# Mutating an antibody against a Burkholderia protein

A tyrosine sits beside a phenylalanine in a loop of our target, offering both a ring to lean on and a hydroxyl to hydrogen-bond with. The protein is the putative membrane protein insertion efficiency factor of Burkholderia vietnamiensis, and the binder was an antibody Fv.

Target sequence: MKTVLIALLRFYKVAVSPMLGDRCRFYPSCSDYAREAIQYHGAARGTYLAVRRVCRCHPFSAGGIDLVPPPNSDIRARGEADARSHRL

Starting antibody: VH: QITLKESGPTLVKPTQTLTLTCTFSGFSLSPPYVMVSWIRQPPGKALEWLASIDYYDVKFYNPSLKSRLTVTKDTSKNQVVLTMTNMDPVDTATYYCARVETTSFAYWGQGTLVTVSS VL: DIQMTQSPSSLSTSVGDRVTITCRASQDIGDYLAWYQQKPGKAPKLLIYDASSLASGVASRFSGSGSGTDFTFTISSLQPEDVATYFCQQAGSLSPTFGQGTKLEIK

In silico complex, binder last:
């Protein structure tokens, strides 16, 4: 519990950091991305997506449009598609 | 099944305004950040992105064409509309609408050829 | 705008051969690159996203690699149905741009 909360606070701090957000070129922003990911994918998968996005969002990254995937996305690699099938 | 279809005139005279409608099914403009884009392809040439619009009405335009482009949506009708002013024969192309998924254009309409000639 | 330069512009090779197409970005785009296949008269089809991830339903003979500015698309063993134009698309800016395409033919 504490480790997850500390990770979330560090994620929020990194996402708002002036160094990371130097003319942030991502849409949506890392904080907006994280909120939407957790809201529509739940705490576990949403946090994974948010952390993955932060790992791609550093001061020298290219930026761009990077949308939260829909819950029923079928574009992802075979492994994600297979995992989704097993959950049904 | 996610589908998109472009509709509008296929022949336009120079200086006229082109209005194209993308009608889609199998999804709605909804959170999180569902986005639809317009892309064109002149015959035998590279694709060119034109504009994008998402659920929150945030709009992006190709900077080289921004003064000529307007994108709007009608969420209740599952439609996105592109307006392009002052058409010229060089704007002759197949126009596509596509749904963005994460970073890529995952679903495309069949395209509509728009010819601009006098 | 980020320019995408593809090479070669066309390629003719035999069934079963390994095909390699490259894309170079004018600036660092991380791994924000997609590869598309387009057959005549059809809309593009997404094959590879995030430089190396295979899209759902795409054959495993297709692969991608690279990051930063230099990217490679590979067909491990060319099949007759792979005759098409292939192109890359950068997603490393708010203004996506596309490579000019590589026309792939079978000898």
């Amino acid at each position: 519990m504490k480790t997850v909360l500390i990770a979330l606070l560090r994620f929020y701090k990194v996402a708002v950091s002036p160094m990371l957000g130097d003319r942030c070129r991502f849409y949506p922003s890392c904080s907006d991305y994280a909120r939407e990911a957790i809201q529509y994918h739940g705490a576990a998968r949403g946090t994974y997506l948010a952390v993955r996005r932060v790992c791609r969002c550093h001061p020298f990254s290219a930026g761009g449009i990077d949308l939260v995937p829909p819950p029923n996305s079928d574009i992802r690699a075979r492994g994600e598609a297979d995992a989704r099938s097993h959950r049904l | 099944q996610i589908t998109l279809k472009e509709s509008g005139p296929t022949l336009v005279k120079p200086t006229q305004t082109l209005t194209l409608t993308c009608t889609f099914s199998g999804f709605s403009l909804s959170p999180p950040y569902v986005m639809v884009s317009w892309i064109r392809q002149p015959p035998g040439k590279a694709l060119e992105w034109l504009a994008s619009i998402d659920y929150y009405d945030v709009k992006f335009y190709n900077p080289s064409l921004k003064s000529r482009l307007t994108v709007t949506k009608d969420t209740s009708k599952n439609q996105v509309v592109l307006t392009m002013t002052n058409m010229d024969p060089v704007d002759t192309a197949t126009y596509y609408c596509a749904r963005v998924e994460t970073t890529s254009f995952a679903y495309w309409g069949q395209g509509t050829l728009v010819t601009v000639s006098s | 705008d980020i320019q995408m330069t593809q090479s070669p512009s066309s390629l003719s090779t035999s069934v079963g051969d390994r095909v390699t197409i490259t894309c170079r970005a004018s600036q660092d785009i991380g791994d924000y690159l997609a590869w598309y296949q387009q057959k005549p008269g059809k809309a593009p089809k997404l094959l590879i996203y995030d430089a190396s991830s295979l899209a759902s339903g795409v054959a495993s003979r297709f692969s991608g690699s690279g990051s930063g500015t230099d990217f490679t698309f590979t067909i491990s063993s060319l099949q007759p149905e792979d005759v098409a134009t292939y192109f890359c698309q950068q997603a490393g800016s708010l203004s996506p741009t596309f490579g000019q395409g590589t026309k792939l033919e079978i000898k």

All structures, and all verdicts on whether a mutation helped or hurt binding, were computed rather than measured. Each mutant was made from and compared with the template, meaning the best design so far. Numbering is sequential along each chain.

## Light-chain G30D/Y32K

Light-chain G30D/Y32K was predicted to be neutral for binding. It put opposite charges into CDR-L1 and removed an aromatic ring. Neither the starting antibody nor the mutant could be placed reliably on the target, so there were no contacts to compare.

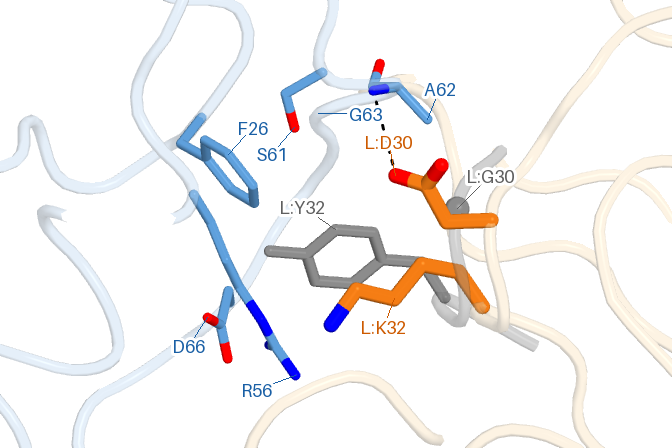
Light-chain G30D/Y32K near target F26, R56 and D66, with old side chains gray, new ones orange and target residues blue. Here and below, any dashes link polar atoms that lie close in one sampled model; the text counts only contacts that most of the models share.

## Heavy-chain M35I

In the heavy-chain M35I mutant, modelled binding was about as strong as in the template. A branched hydrophobic side chain replaced a flexible one in CDR-H1, but the binding geometry stayed uncertain and methionine was retained.

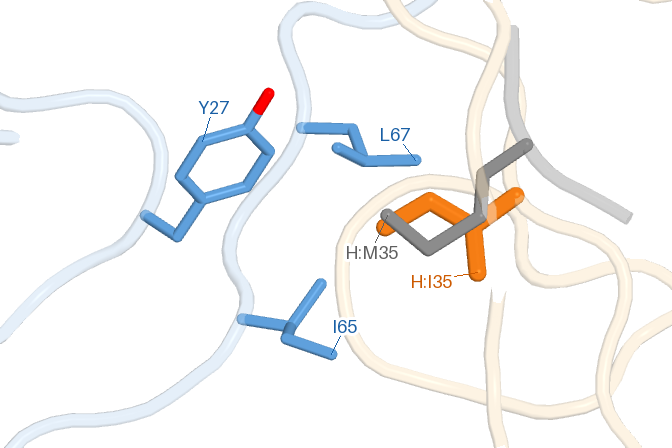
Heavy-chain M35I with target Y27, I65 and L67.

## Heavy-chain Y56H and light-chain D28I

For heavy-chain Y56H with light-chain D28I, the prediction was essentially no change in affinity. Shrinking a CDR-H2 ring and removing a CDR-L1 charge still left the antibody without a dependable position on the target.

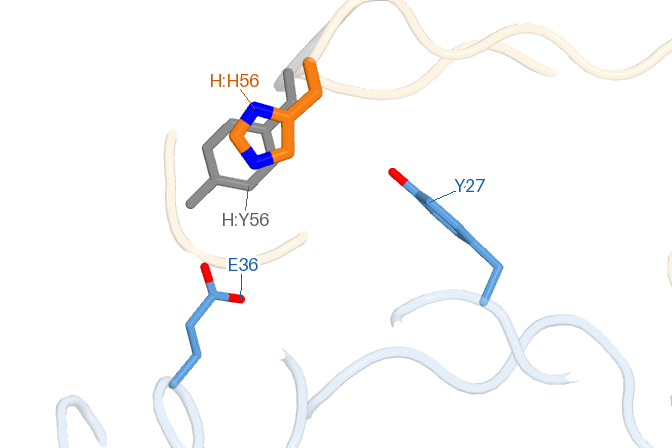
Heavy-chain Y56H beside target Y27 and E36.

## Heavy-chain V58M and light-chain G92N

Heavy-chain V58M with light-chain G92N was computed to be neutral. The methionine in CDR-H2 lay against target Y27, and the asparagine in CDR-L3 hydrogen-bonded to target S61. These pairings were chemically reasonable but brought no clear advantage, and neither mutation was kept.

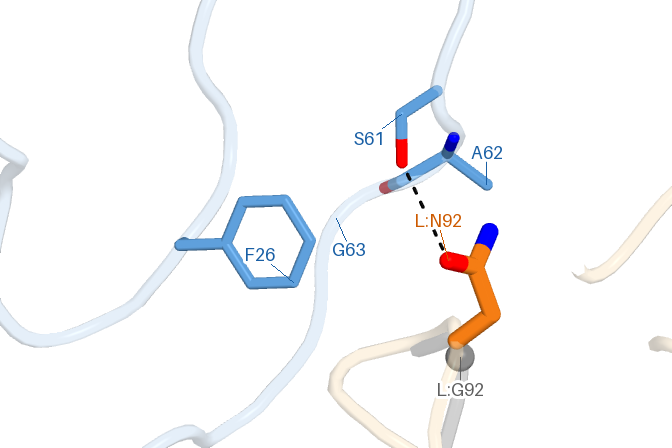
Light-chain G92N with target F26, S61, A62 and G63.

## Heavy-chain Y33M/A106F and light-chain G92I

With heavy-chain Y33M/A106F and light-chain G92I, expected binding roughly matched the template's. Heavy-chain M33 nestled against target Y40 and the stretch from V68 to P71, while heavy-chain F106 met target I75. Light-chain I92 touched target S61 and formed backbone hydrogen bonds with target G63 and G64. The contacts did not explain the lack of improvement, and the starting antibody remained the template.

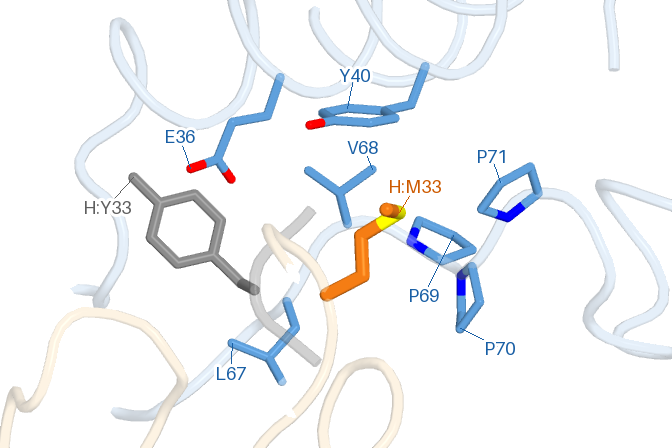
Heavy-chain Y33M among target Y40, V68, P69, P70 and P71.

## Light-chain Y49D/A55F

The predicted outcome of light-chain Y49D/A55F was about the same affinity. A framework tyrosine became an acid and CDR-L2 gained a ring, but no trustworthy arrangement of the complex emerged. Both mutations were dropped.

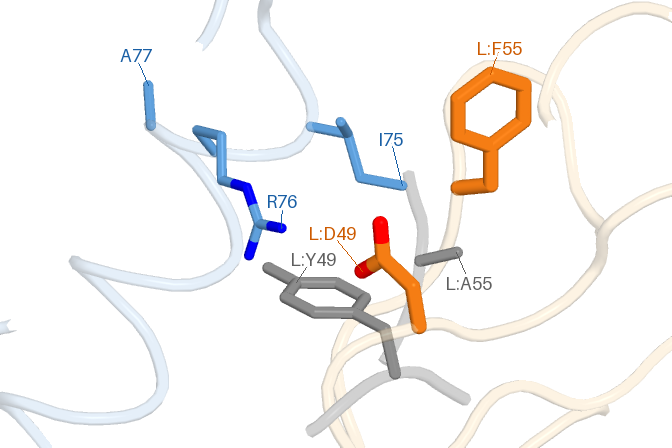
Light-chain Y49D/A55F near target I75, R76 and A77.

## Heavy-chain Y56K and light-chain P96F

Heavy-chain Y56K with light-chain P96F was slightly favorable for predicted binding, and this mutant became the template. The phenylalanine in CDR-L3 rested on target I65, a natural hydrophobic partner. The lysine in CDR-H2 only grazed target Y27, D32 and E36, though its positive charge may have suited those acids. Either mutation could have supplied the gain.

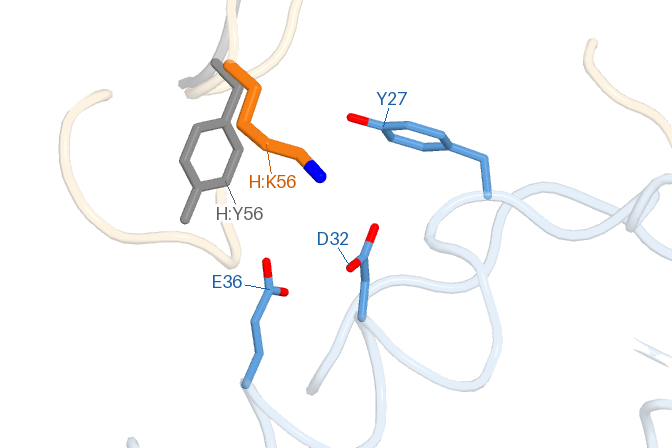
Heavy-chain Y56K with target Y27, D32 and E36.

## Heavy-chain P31V

In the heavy-chain P31V mutant, modelled binding was stronger than in the template, and the valine was carried forward. The CDR-H1 proline had made no lasting target contact, whereas valine brushed target Y40. So faint a touch hardly explained the gain. Removing proline's backbone restriction may also have helped the loop settle.

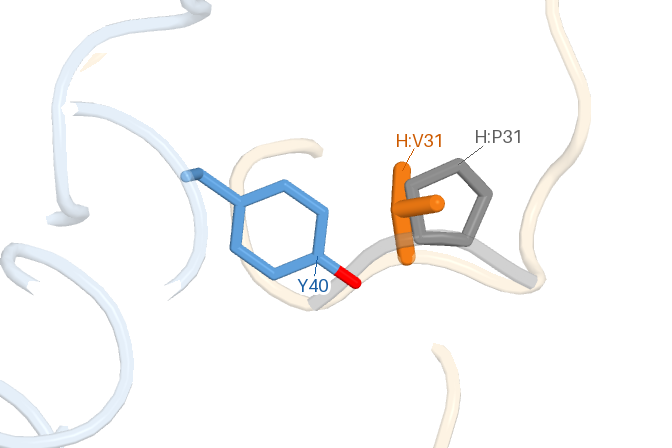
Heavy-chain P31V next to target Y40.

## Heavy-chain T102Y

For heavy-chain T102Y, the prediction was a large loss of affinity. This CDR-H3 threonine had hydrogen-bonded backbone to backbone with target L67 while leaning on target P69. With tyrosine, the antibody no longer docked convincingly. Paired backbones hold chains close together, so there was probably too little room for a bulky ring. Threonine stayed.

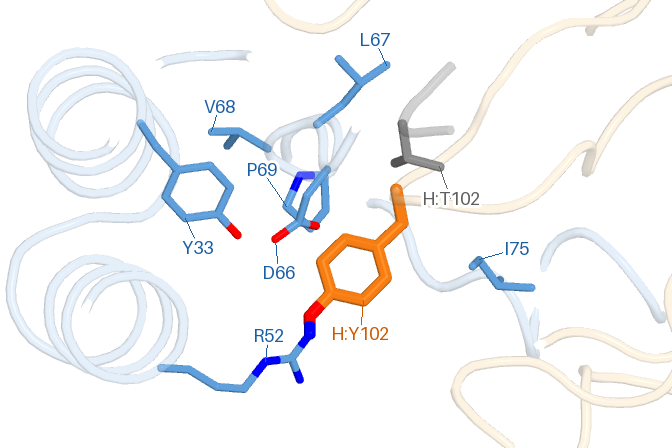
Heavy-chain T102Y with target D66, L67, V68 and P69.

## Heavy-chain Y33V/K56V and light-chain A91I

Heavy-chain Y33V/K56V with light-chain A91I was computed to be unfavorable for binding and was discarded. In the template, heavy-chain Y33 covered target Y40, P70 and P71, heavy-chain K56 formed a salt bridge with target D32, and light-chain A91 paired its backbone with that of target I65.

The mutant had no reliable placement. Losing the ring, removing the charge or crowding the backbone pairing with a branched side chain could each have contributed.

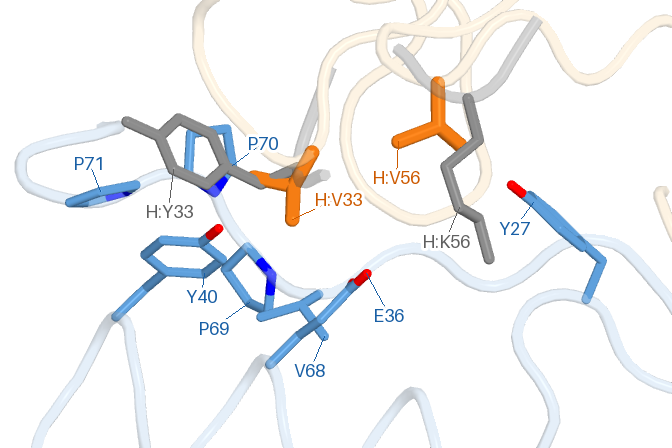
Heavy-chain Y33V/K56V with target Y27, E36, Y40, P70 and P71.

## Light-chain Y32M

With light-chain Y32M, predicted binding was slightly stronger, making this the new template. The CDR-L1 tyrosine had contacted target F26, R56 and D66, with a hydrogen bond to D66. Methionine kept only F26. Light-chain Y49 also lost target I75, and light-chain S93 lost its backbone hydrogen bond with target I65.

These losses did not account for an improvement, although a flexible methionine may have fitted the target's phenylalanine more comfortably.

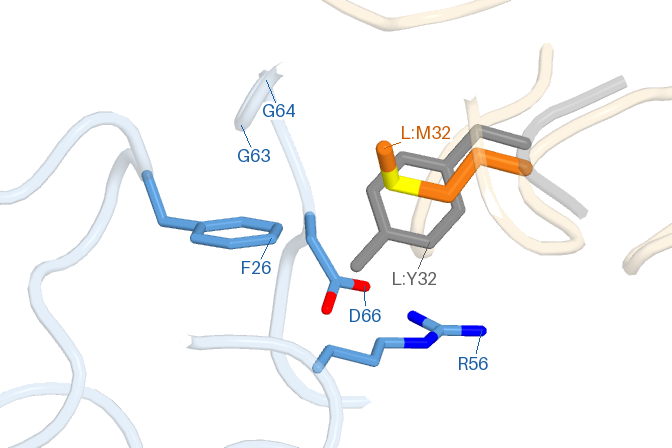
Light-chain Y32M beside target F26, R56 and D66.

## Heavy-chain P32G/T103S/S104R

The predicted outcome of heavy-chain P32G/T103S/S104R was a gain of affinity, and all three mutations entered the template. In CDR-H1, proline had pressed against target E36 and Y40, whereas glycine hydrogen-bonded to Y40 through its backbone. In CDR-H3, T103S exchanged packing against target D66 for a hydrogen bond to the backbone of target I65. Heavy-chain position 104 made no persistent contact before or after.

Nearby, heavy-chain V31 settled onto target Y40, heavy-chain Y33 reached target D74, and heavy-chain Y55 hydrogen-bonded to target E36. Heavy-chain M35, V100 and T102 let go of target Y27, L67 and R76, respectively. The smaller residues may have let the loops reseat, but no mutation was tested alone.

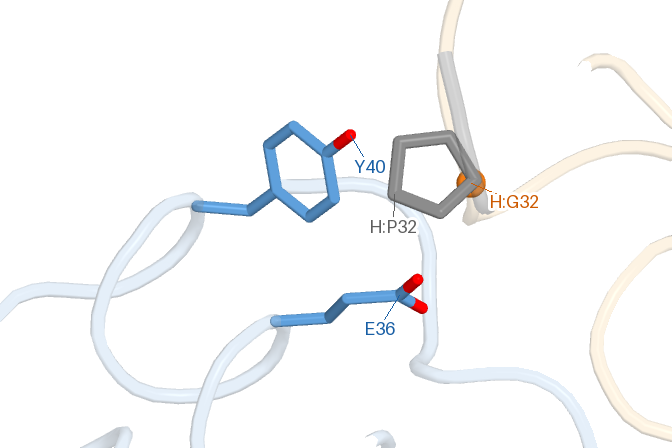
Heavy-chain P32G near target E36 and Y40, with the old binder laid onto the new pose.

## Light-chain M32F

Light-chain M32F was neutral for modelled binding, so methionine stayed. Both side chains touched target F26 and D66, but the ring reached target R56 in place of G64 and I65. Light-chain I2, Q27 and D28 picked up target A62.

Meanwhile, heavy-chain Y33 lost target D74, and heavy-chain K56 lost both its salt bridge to target D32 and its proximity to the like-charged target R35. The gains and losses appeared to cancel.

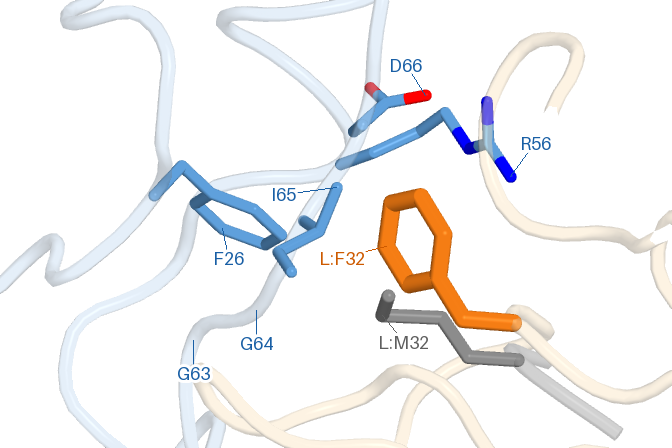
Light-chain M32F with target F26, R56, G64, I65 and D66.

## Heavy-chain D54M/F60Y and light-chain M32H

In the mutant combining heavy-chain D54M/F60Y with light-chain M32H, expected binding was far weaker than in the template. In CDR-H2, D54M gave up a hydrogen bond to target Y27 while still touching its ring and adding target L67. F60Y kept target Y27 but lost I65. The light-chain histidine hydrogen-bonded to target R56, abandoning methionine's contacts with target F26 and G64 through D66.

Heavy-chain K56 and R99 also lost their salt bridges to target D32 and D74, and heavy-chain S103 lost its bond to target I65. More polar side chains around target F26 and I65 may have loosened the interface, though the blame could not be divided. None of the mutations was kept.

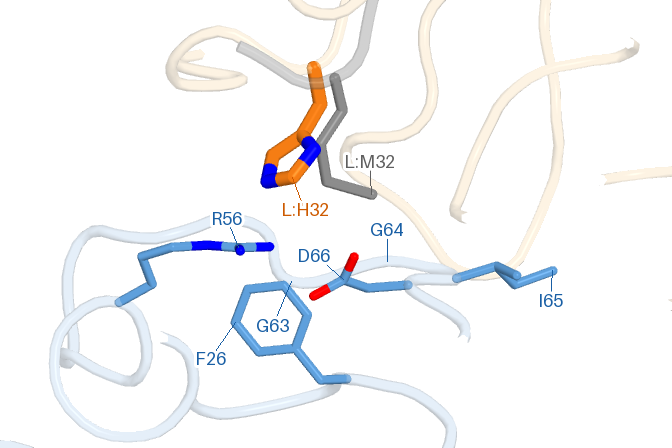
Light-chain M32H among target F26, R56, I65 and D66.

## Heavy-chain D54F

For heavy-chain D54F, computed affinity was about unchanged, and the template stood. Phenylalanine lay against target Y27 and L67, sacrificing aspartate's hydrogen bond to Y27. Heavy-chain Q1, Y33 and Y55 gained contacts with target R78, V68 and E36, respectively. Heavy-chain F60 lost target I65, light-chain L94 lost target G64, and the salt bridge to target D32 disappeared.

The hydrogen bond to target Y27 thus seemed replaceable, suggesting that its loss alone had not sunk the previous mutant.

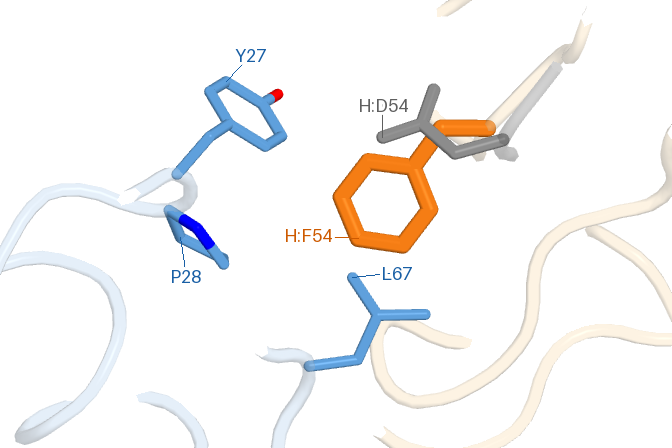
Heavy-chain D54F with target Y27, P28 and L67.

## Heavy-chain M35Y and light-chain I29L

Heavy-chain M35Y with light-chain I29L was predicted to be unfavorable and was set aside. Tyrosine retained methionine's contacts with target I65 and L67 and added target Y27. In CDR-L1, leucine lost isoleucine's glancing touch on target A62.

Light-chain L94 gained target I65, but heavy-chain D54 stopped packing against target Y27, heavy-chain Y33 lost target D74, and light-chain M32 lost target G64. The larger ring may have displaced its neighbors, or the leucine may have shifted CDR-L1.

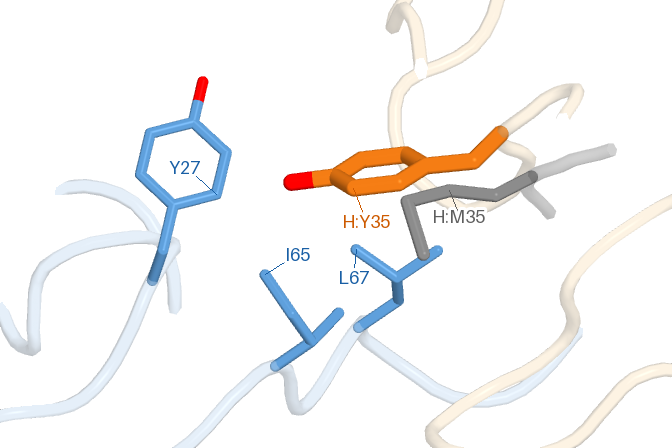
Heavy-chain M35Y beside target Y27, I65 and L67.

## Heavy-chain K56H/E101S

With heavy-chain K56H/E101S, modelled binding was weaker, so the template was retained. Histidine hydrogen-bonded to target E36 in place of lysine's salt bridge to target D32. In CDR-H3, glutamate had rested on target P70 and formed a salt bridge with target R78, and serine merely skimmed both.

Packing shifted elsewhere, and heavy-chain Y55 lost its hydrogen bond to target E36. Giving up the charge pairs plausibly cost more than was saved by easing repulsion near target R35 and D74.

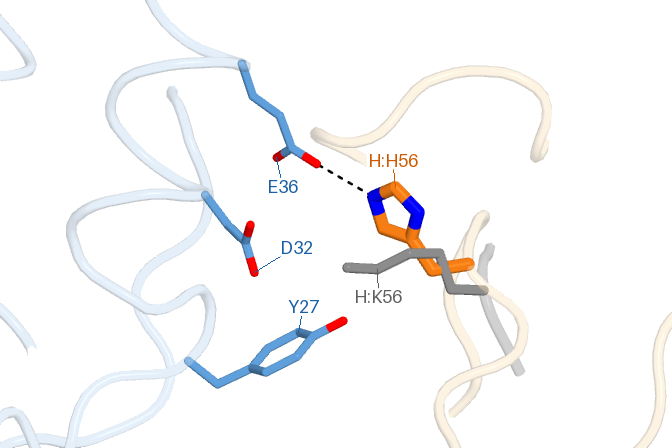
Heavy-chain K56H with target Y27, D32 and E36.

## Heavy-chain Y33F/E101K/T102S

The predicted outcome of heavy-chain Y33F/E101K/T102S was a large loss of affinity, and the mutant, which lacked a credible docking geometry, was discarded. Y33F removed a hydroxyl from the ring touching target Y40, P70, P71 and D74. T102S removed a methyl group from the residue beside target L67 and P69. E101K reversed the charge facing target R78, making repulsion a reasonable suspect, although the subtler mutations could also have mattered.

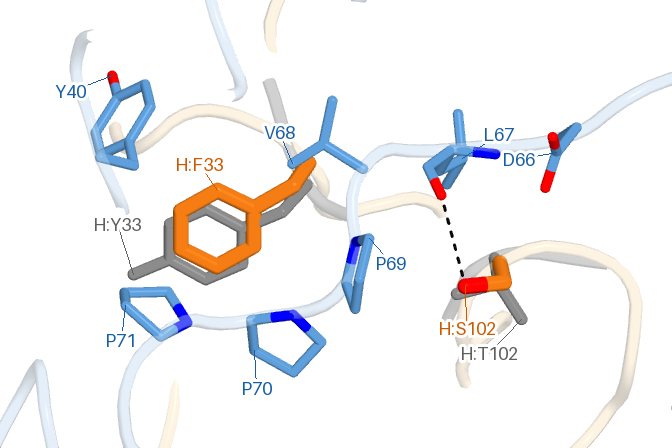
Heavy-chain Y33F/T102S with target Y40, L67, P69, P70 and P71.

## The resulting antibody

The best design carried heavy-chain P31V/P32G/Y56K/T103S/S104R and light-chain Y32M/P96F. Its predicted binding was far better than the starting antibody's, with moderate confidence in the modelled interface.

Final sequence: VH: QITLKESGPTLVKPTQTLTLTCTFSGFSLSVGYVMVSWIRQPPGKALEWLASIDYKDVKFYNPSLKSRLTVTKDTSKNQVVLTMTNMDPVDTATYYCARVETSRFAYWGQGTLVTVSS VL: DIQMTQSPSSLSTSVGDRVTITCRASQDIGDMLAWYQQKPGKAPKLLIYDASSLASGVASRFSGSGSGTDFTFTISSLQPEDVATYFCQQAGSLSFTFGQGTKLEIK

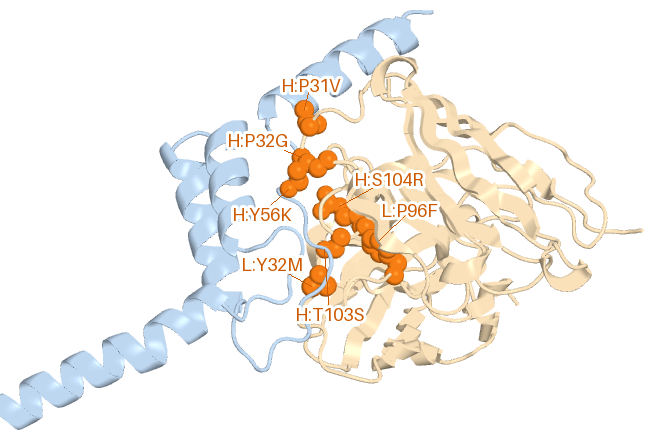
The whole final complex, with the target pale blue, the binder pale orange and side chains that differ from the start as orange spheres.

## What this target wants from a binder

The predictions favored a close fit along the target loop from I65 to P71. Light-chain A91 and heavy-chain T102 and S103 hydrogen-bonded to its backbone, and compact side chains seemed to suit those positions. Hydrophobic residues covered target F26, Y27, I65 and L67: heavy-chain M35 and F60, light-chain F96, and methionine or phenylalanine at light-chain 32. Beside target Y27, heavy-chain 54 accepted either aspartate or phenylalanine.

Around target Y40, the favored CDR-H1 had valine at 31, glycine at 32 and tyrosine at 33, though only the valine was tested alone. The preferred charges were an acid at heavy-chain 101, facing target R78, and lysine at heavy-chain 56, facing target D32. The latter salt bridge, however, could disappear without a net predicted penalty.

The clearest thing to avoid was a bulky ring at heavy-chain 102. Combined mutants also argued, less directly, against removing or reversing the charge at heavy-chain 101, shrinking heavy-chain 33, enlarging heavy-chain 35, or trading the packing around target F26 and I65 for polar contacts.